Client: My target is a CRISPR-associated protein of the Cse2 family from Chromatiaceae, possibly just one domain of it. The site is a group of helices and neighbouring loops, and I have a 93-residue minibinder against it.

Target: MSTEAPDFAEYHARFERLPNGAKAGLRRAAEPDDLRDLPGLYHLFPGSRPSNQETLLAFFLPWCPELNSNTGFMTLCANSISEERIMQIARANPPDDLIALRRLVMQLHPAVGWLDLAPLLWYWGSKKTGSSKRRLVEGYYIALHKIDQGDK

Starting binder: SNLTEEEREEAEDAFDEEIIAVLVAAYLNGQPVDAEAVDRIIRRMQALGFTAKQIRAVFSEGLDDFMFLMGLTAQELEPYMRQVARRLRAQLQ

Modelled complex:
């Protein structure tokens, strides 16, 4: 079940071109399933039923205004987010894991670069042992160690 | 030669970890990506019956995993993507 990743920058551009009402609608969603009743989802992913992966992108797009950042996502997390919150996200079941992840991104707003985050979302539901959650945990602790070393 | 879906997923996981290891080694040593190592991974995937599209997908995921593990931005990942893309173009065309 291998699918190539889409052009994440194109989806960011599509979101930026949405009317303000459609952007606001997507921002108000409380969980991913809420998006399926919103016209903005179908404008982002026209032509066929949006996939679960595409729905996750739409769930986070309103909170990532910058395409790029100077700081990687795991480094941003290690600077500001507790170990407890990262582990809580990693252990939670859908949709609670995604709700918590989005709150984390909202807390970091506007610092998260869309291109730095989007691949994590694309592989979030991967059956490969939840590989995105494993990468979230591993990346967080590697980044935390680097900060501790650099802080002298 | 032909893998079940479960066997293919297991092989993909193993190749993902190998790809990450090649990229991490290049990053930590400040060296170019080891082109021969990448080519060997591609050839092994071809021998197991992976299509070009499937091979590109596994490398794409490996690159993203590497980015997260090393705390890189997408811009910092780009030189690694270009080096891998060069090998994929050479081996899959």
């Amino acid at each position: 079940m291998s699918t190539e990743a889409p052009d994440f920058a194109e989806y960011h551009a599509r979101f930026e071109r949405l009317p303000n009402g459609a952007k606001a609608g997507l921002r108000r969603a409380a969980e991913p399933d809420d998006l399926r009743d919103l016209p903005g989802l179908y404008h982002l992913f026209p032509g066929s039923r949006p996939s679960n992966q595409e729905t996750l992108l739409a769930f986070f797009l309103p909170w990532c205004p910058e395409l790029n950042s100077n700081t990687g996502f795991m480094t941003l997390c290690a600077n500001s987010i507790s170990e407890e919150r990262i582990m809580q996200i990693a252990r939670a079941n859908p949709p609670d894991d995604l709700i918590a992840l989005r709150r984390l991104v909202m807390q970091l707003h506007p610092a998260v670069g869309w291109l730095d985050l989007a691949p994590l979302l694309w592989y979030w539901g991967s059956k490969k042992t939840g590989s995105s959650k494993r990468r979230l945990v591993e990346g967080y602790y590697i980044a935390l160690h680097k900060i501790d070393q650099g802080d002298k | 030669s032909n893998l079940t879906e479960e066997e293919r997923e297991e092989a993909e996981d193993a190749f993902d970890e190998e790809i990450i290891a090649v990229l991490v080694a290049a990053y930590l040593n400040g060296q170019p990506v080891d082109a021969e190592a990448v080519d060997r991974i591609i050839r092994r995937m071809q021998a197991l019956g992976f299509t070009a599209k499937q091979i590109r997908a596994v490398f794409s995921e490996g690159l993203d995993d590497f980015m997260f593990l090393m705390g890189l931005t997408a811009q910092e990942l780009e030189p690694y993507m270009r080096q891998v893309a060069r090998r994929l173009r050479a081996q899959l065309q």

How does it sit there?

Consultant: The binder's helix 3 lies across target P119, L120, Y123 and I142, helix 1 offers acidic side chains to target K128, R134 and R135, and the start of helix 4 meets target L115 and D116. All structures here, and all verdicts on whether binding rises, falls or holds, are computed rather than measured. Each variant is compared with the baseline, the best design so far.

Client: What does F68I do?

Consultant: Predicted affinity is much lower. Binder F68, on helix 3, rests against target P119 and L120, and with isoleucine the complex has no reliable placement. The smaller side chain may cover that nonpolar patch less well in this setting.

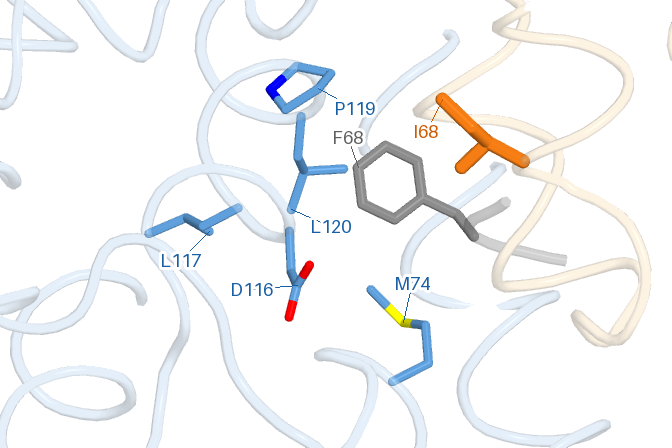
F68I overlaid on the earlier pose near target P119 and L120, with the old side chain gray, the new one orange and target residues blue. Throughout, dashed lines are the polar contacts of just the one model drawn; the text follows the consensus of the predictions, so the two can differ.

Client: And E61V with A74G?

Consultant: That variant scores far below the baseline. Binder E61 lies against target Y123 and forms a salt bridge with K128, while binder A74 touches target L115 and hydrogen-bonds through its backbone to D116. Valine removes the charge and glycine may loosen helix 4; either could explain why no clear binding mode remains.

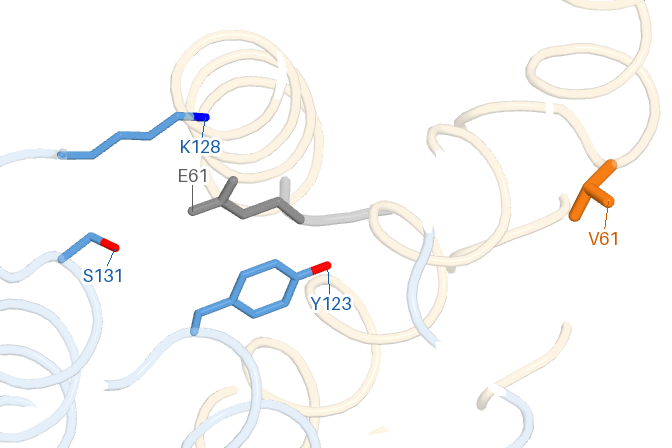
E61V placed on the earlier pose, beside target Y123 and K128.

Client: What about I20V and A57Y?

Consultant: They are predicted to be strongly deleterious, leaving the docking uncertain. Binder I20 only grazes target R135, but A57 on helix 3 sits against target S2 and T3. Tyrosine may be too bulky there, though the two effects can't be separated.

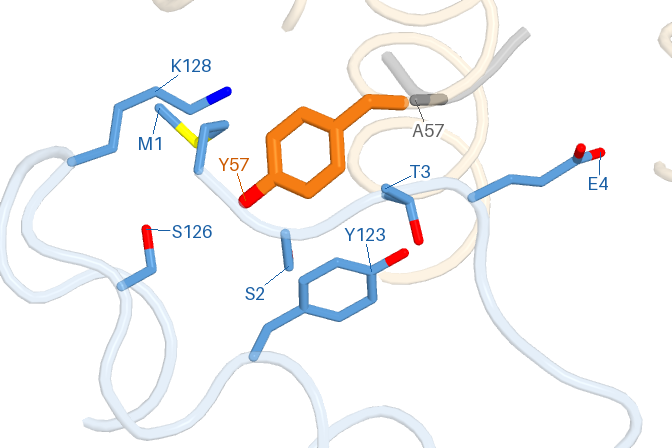
A57Y with target S2, T3 and Y123.

Client: Suppose Q31G is combined with F68I.

Consultant: The modelled interaction gets stronger, and this becomes the baseline. Binder loop position 31 has no lasting target contact before or after. I68 keeps target L120, binder M67 picks up target P119, and binder Y27 gains a hydrogen bond to target K146. Since F68I alone scores poorly, glycine may let the binder settle differently, but the contacts don't show how.

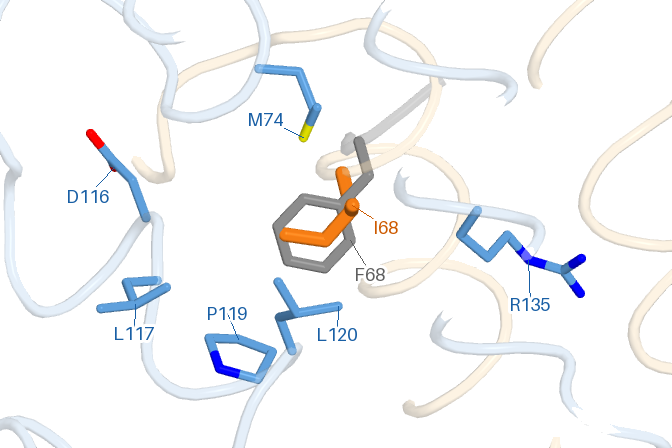
F68I among target M74, P119 and L120.

Client: From there, what do M67I and T73P do?

Consultant: Predicted affinity drops sharply, with no trustworthy pose. Binder M67 leans on target D116 and P119, and loop residue T73 on target N70, T71 and D116. Branched isoleucine lacks methionine's reach and proline restricts the backbone, so either might spoil the fit.

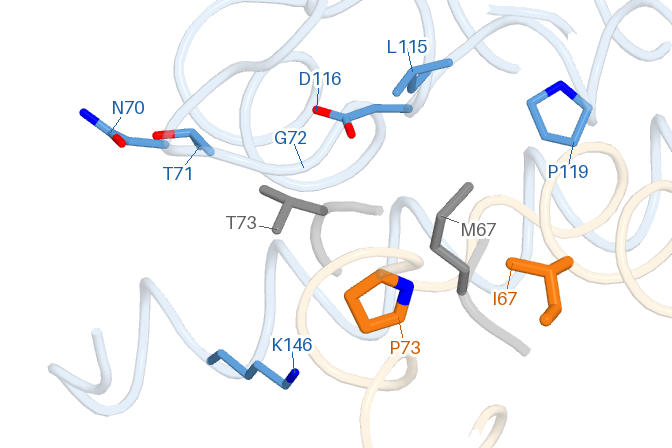
T73P and M67I superimposed on the earlier pose, near target N70, T71, D116 and P119.

Client: How about E5K with M67E?

Consultant: The pair scores well below the baseline and has no settled placement. Binder E5, on helix 1, merely brushes target M1. M67E puts a negative charge beside target D116 and removes a nonpolar contact with P119, making it the likelier cause, though it isn't isolated.

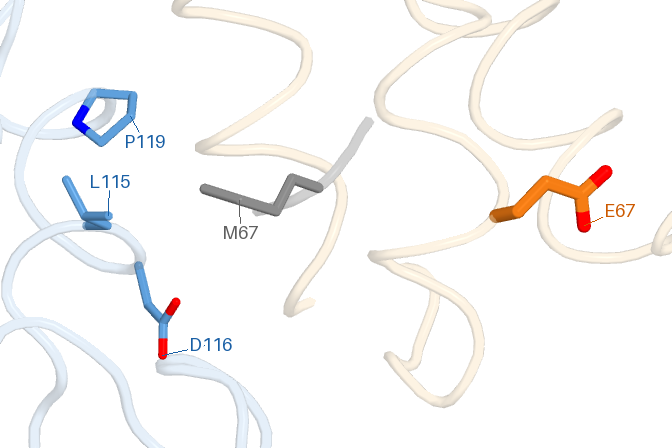
M67E set on the earlier pose, with target L115, D116 and P119.

Client: What happens with D16V and S60E?

Consultant: Together they are predicted to be neutral, so the baseline stays. Binder position 16, on helix 1, loses its salt bridge to target R135, and binder D13 loses target K128. Position 60, previously just grazing target A5 and Y123, now lies against A5 and hydrogen-bonds to its backbone, while binder K53 reaches target E4. Gains and losses may cancel.

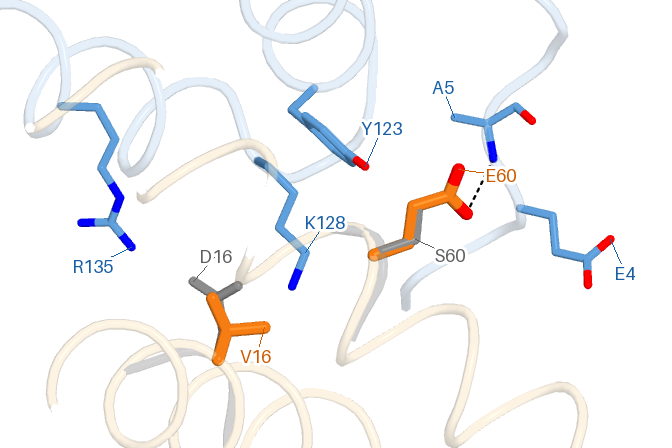
S60E and D16V with target A5, Y123 and R135.

Client: And E9P plus A57V?

Consultant: The modelled interaction gets much weaker, and the docking is unresolved. Binder E9 hardly reaches target K127, but proline could disrupt helix 1. Valine may also crowd target S2, T3 and E4, which sit against binder A57.

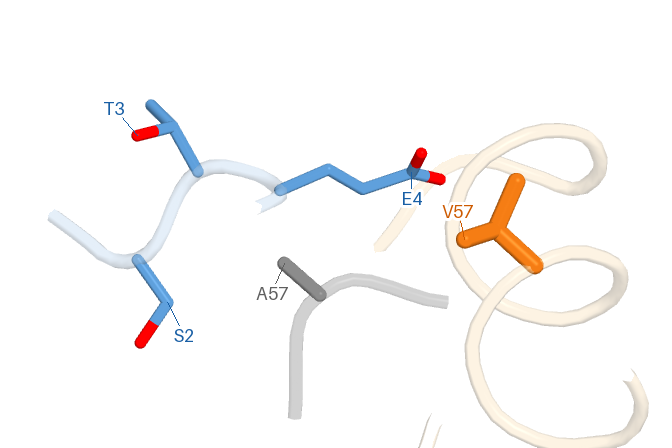
A57V overlaid on the earlier pose, facing target S2, T3 and E4.

Client: What of E5I with E61L?

Consultant: Predicted affinity is far lower, without a dependable pose. Binder E5 has only its faint contact with target M1 to lose. Leucine at 61 could still touch target Y123 but cannot pair with K128, so the lost polar character is a plausible cause.

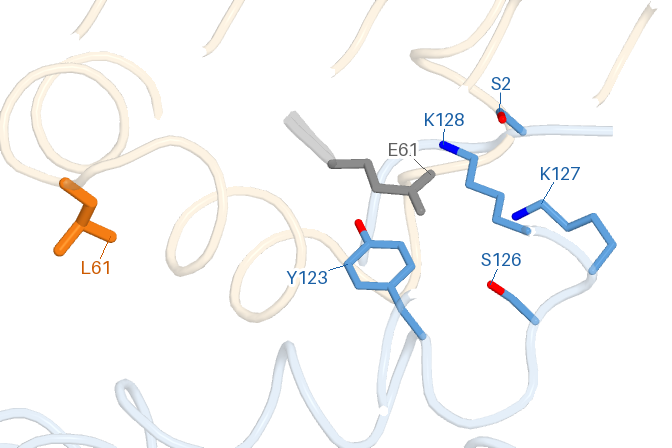
E61L on the earlier pose, near target Y123, K127 and K128.

Client: How do A52D and Q75G fare?

Consultant: They score far below the baseline, and no convincing complex emerges. Binder A52 makes no regular target contact, while Q75 touches target N68. Glycine removes that contact and may fray helix 4, and aspartate could unsettle helix 3.

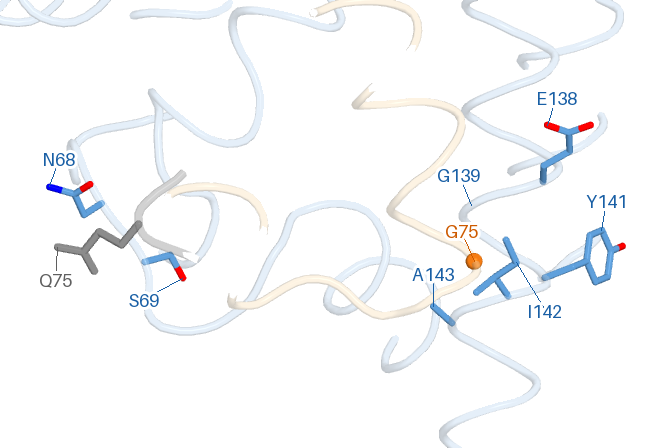
Q75G mapped onto the earlier pose, with target N68 and S69.

Client: What about A57K and G71R?

Consultant: That combination is predicted to be highly deleterious, with the binder's position left in doubt. Binder G71 hydrogen-bonds through its backbone to target T75, and arginine may not suit that loop's shape. Lysine likewise adds a long, charged chain where binder A57 meets target S2, T3 and E4.

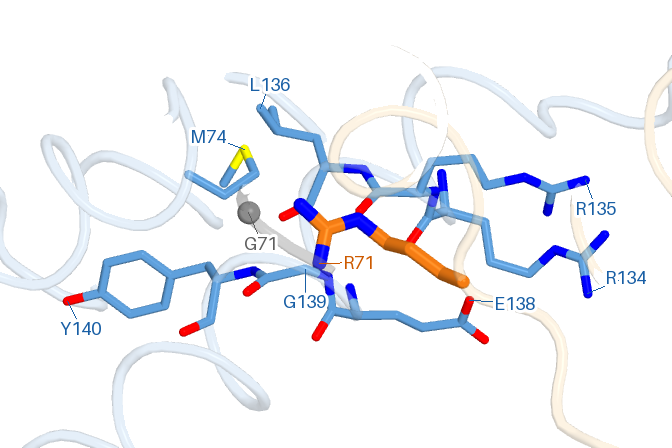
G71R laid over the earlier pose, with target M74, R135, E138 and G139.

Client: And R56K with A74G?

Consultant: Modelled binding weakens greatly, and no pose is well supported. R56K is conservative, at a binder position that only skims target E4. A74G removes the methyl group against target L115 and may loosen the backbone bonded to D116. Both variants containing it score poorly, which is suggestive, but neither isolates it.

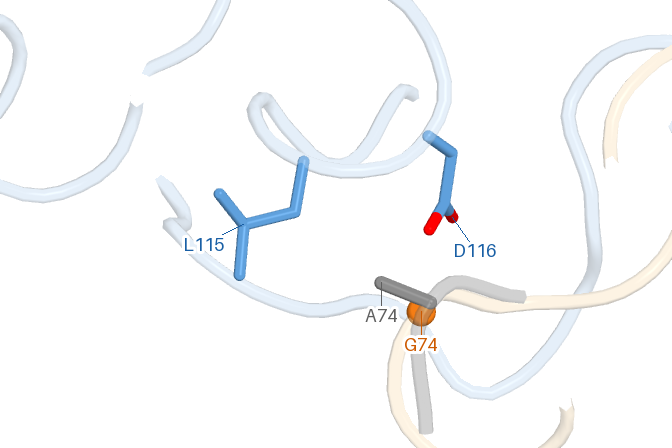
A74G next to target L115 and D116.

Client: What does Y27W do alone?

Consultant: Predicted affinity falls steeply, and the placement becomes unreliable. Binder Y27, on helix 1, hydrogen-bonds to target K146. Tryptophan is larger and has no hydroxyl to accept a bond from lysine, so either size or chemistry could be responsible.

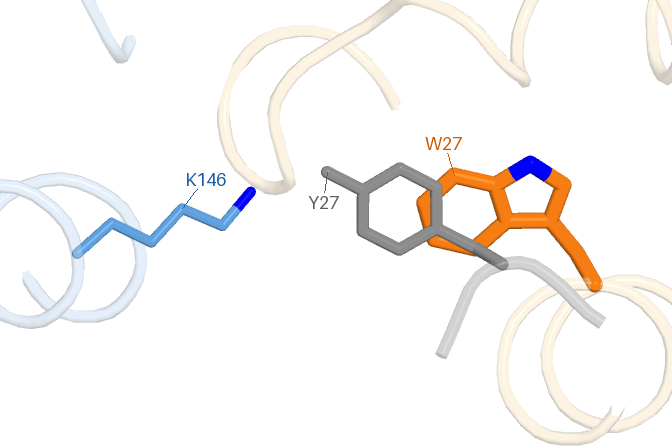
Y27W superimposed on the earlier pose, beside target K146.

Client: And L69F?

Consultant: It scores far below the baseline, with no clear docking. Binder L69, on helix 3, fits against target E138 and I142. Phenylalanine is also hydrophobic, so the inference is that shape matters and a rigid ring doesn't fit.

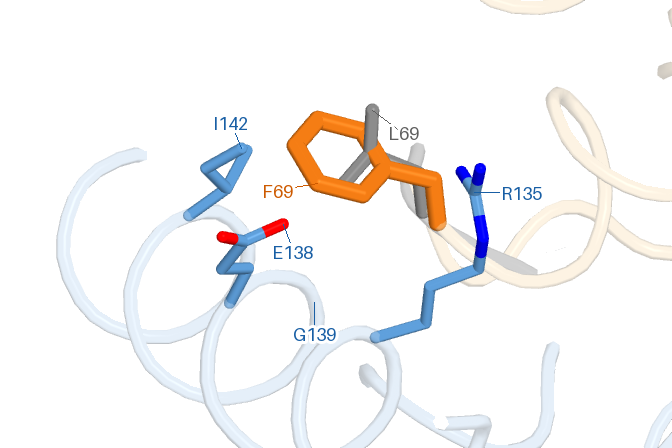
L69F among target R135, E138, G139 and I142.

Client: What about D64Y with D65H?

Consultant: Predicted affinity is higher, and both are carried forward. On helix 3, binder Y64 keeps the aspartate's contacts with target P119 and Y123 and extends to A5 and F8. H65 stays against target R135 without the salt bridge. Binder S60 gains a hydrogen bond to target Y123, and I68 reaches target M74 and R135. An aromatic ring plausibly suits this nonpolar patch better than a charge, though the credit belongs to the pair.

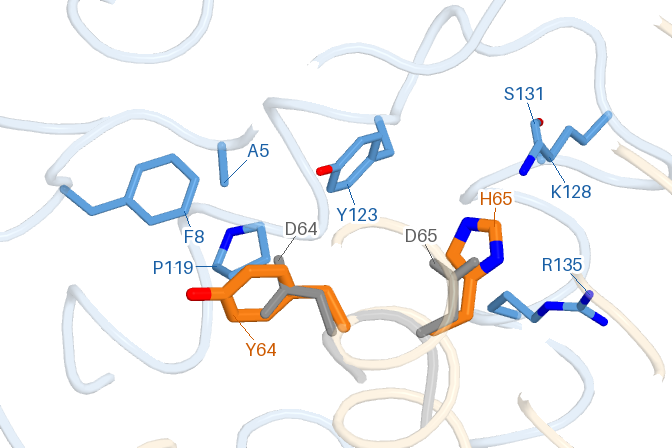
D64Y and D65H with target A5, F8, P119, Y123 and R135.

Client: What does D16V do on that baseline?

Consultant: It is predicted to be beneficial and joins the baseline. Binder D16 had salt bridges to target K128 and R135, whereas valine just grazes R135. Binder D13 and E61 also lose target K128, and S60 loses its bond to target Y123. However, binder H65 now hydrogen-bonds to target R135 and nestles against Y123 and S132. Releasing R135 may favor this arrangement. The earlier neutral variant had S60E and lacked Y64 and H65, so context seems to matter.

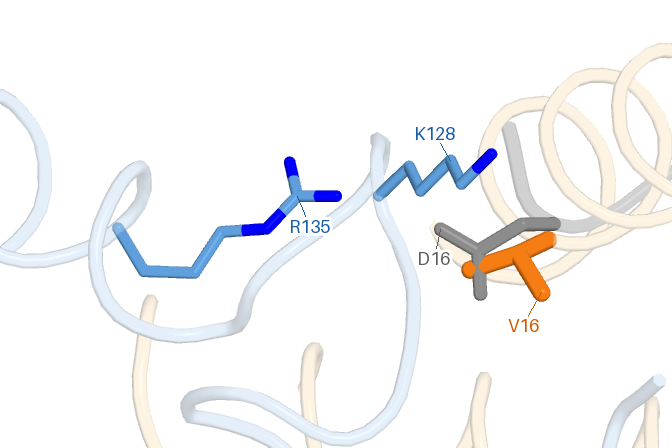
D16V near target K128 and R135.

Client: How about E12N and D13Y?

Consultant: Predicted affinity is about the same, so neither is kept. Binder N12 retains the glutamate's contacts with target M1 and the S2 backbone, adding another hydrogen bond to S2. Y13 trades a salt bridge with target K127 and a hydrogen bond to T129 for contact with S126 and G130. Binder E9 takes over target K127, F50 meets target M1, and S60 bonds to target Y123 again, which may compensate.

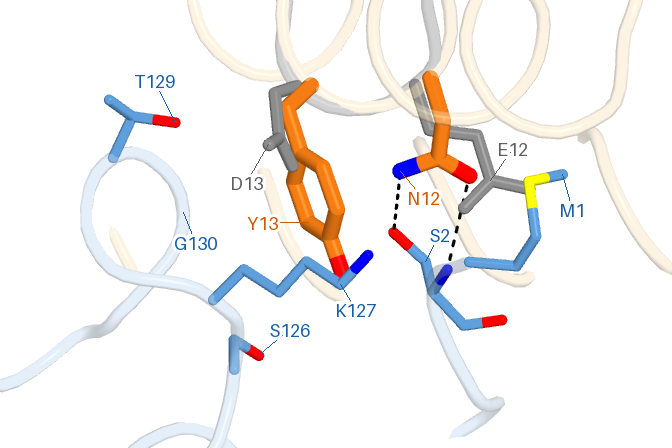
D13Y and E12N with target M1, S2, S126, K127, T129 and G130.

Client: And E61F with I68S?

Consultant: The modelled interaction is much weaker. Binder F61 touches target Y123, K128 and R135, but loses the glutamate's hydrogen bond to S2 and salt bridge to K127. Binder S68 leaves target P119 and L120, only brushing M74 and G139. On helix 1, E12 and D13 shift to target K128, giving up bonds to S2 and T129, and E17 loses its bridge to target R135. Lost polar anchoring and lost hydrophobic cover could both contribute.

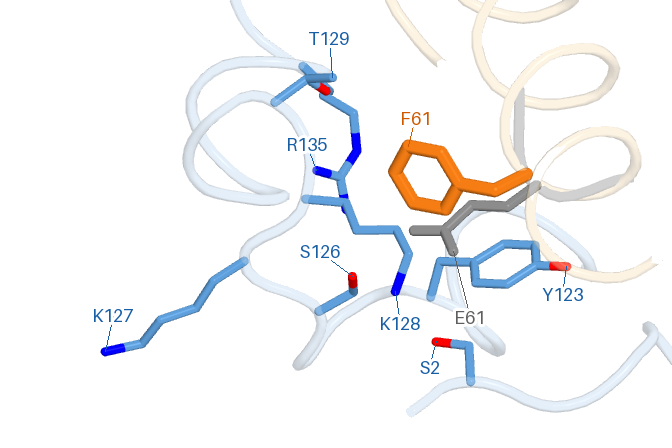
E61F with target S2, Y123, K127, K128 and R135.

Client: Which design is best overall?

Consultant: The one carrying D16V, Q31G, D64Y, D65H and F68I. It scores far above the starting binder, and its interface is predicted with confidence.

Final binder: SNLTEEEREEAEDAFVEEIIAVLVAAYLNGGPVDAEAVDRIIRRMQALGFTAKQIRAVFSEGLYHFMILMGLTAQELEPYMRQVARRLRAQLQ

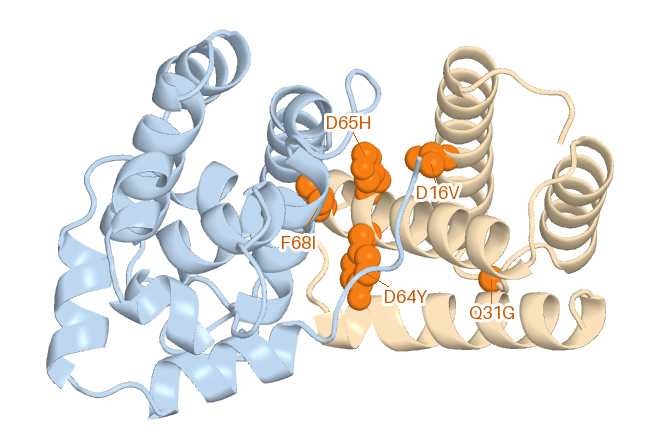
The whole final complex, with the target pale blue, the binder pale orange and side chains that differ from the start as orange spheres.

Client: So what does this target want from a binder?

Consultant: The predictions favor a closely fitted, largely nonpolar helix 3. That means tyrosine at binder 64 over target F8, P119 and Y123, paired with histidine at 65 against target R135. Methionine at 67 and isoleucine at 68 cover target P119 and L120, although isoleucine scores well only alongside G31. Leucine at 69 and methionine at 70 lie against target I142.

Around that core, they favor keeping binder Y27 for target K146, E61 for target S2 and K127, and E17 for target R135. Binder A57, G71 and A74 are best left as they are, and T73 and Q75 too, though that evidence comes from paired mutations. Binder positions 12 and 13 look more tolerant.

They argue against tryptophan at binder 27, phenylalanine at 69 and, less certainly, bulk at 57, hydrophobic replacements at 61, an acid at 67 or serine at 68. Nor is every salt bridge worth keeping: with Y64 and H65 in place, valine at binder 16 is predicted to bind better than aspartate.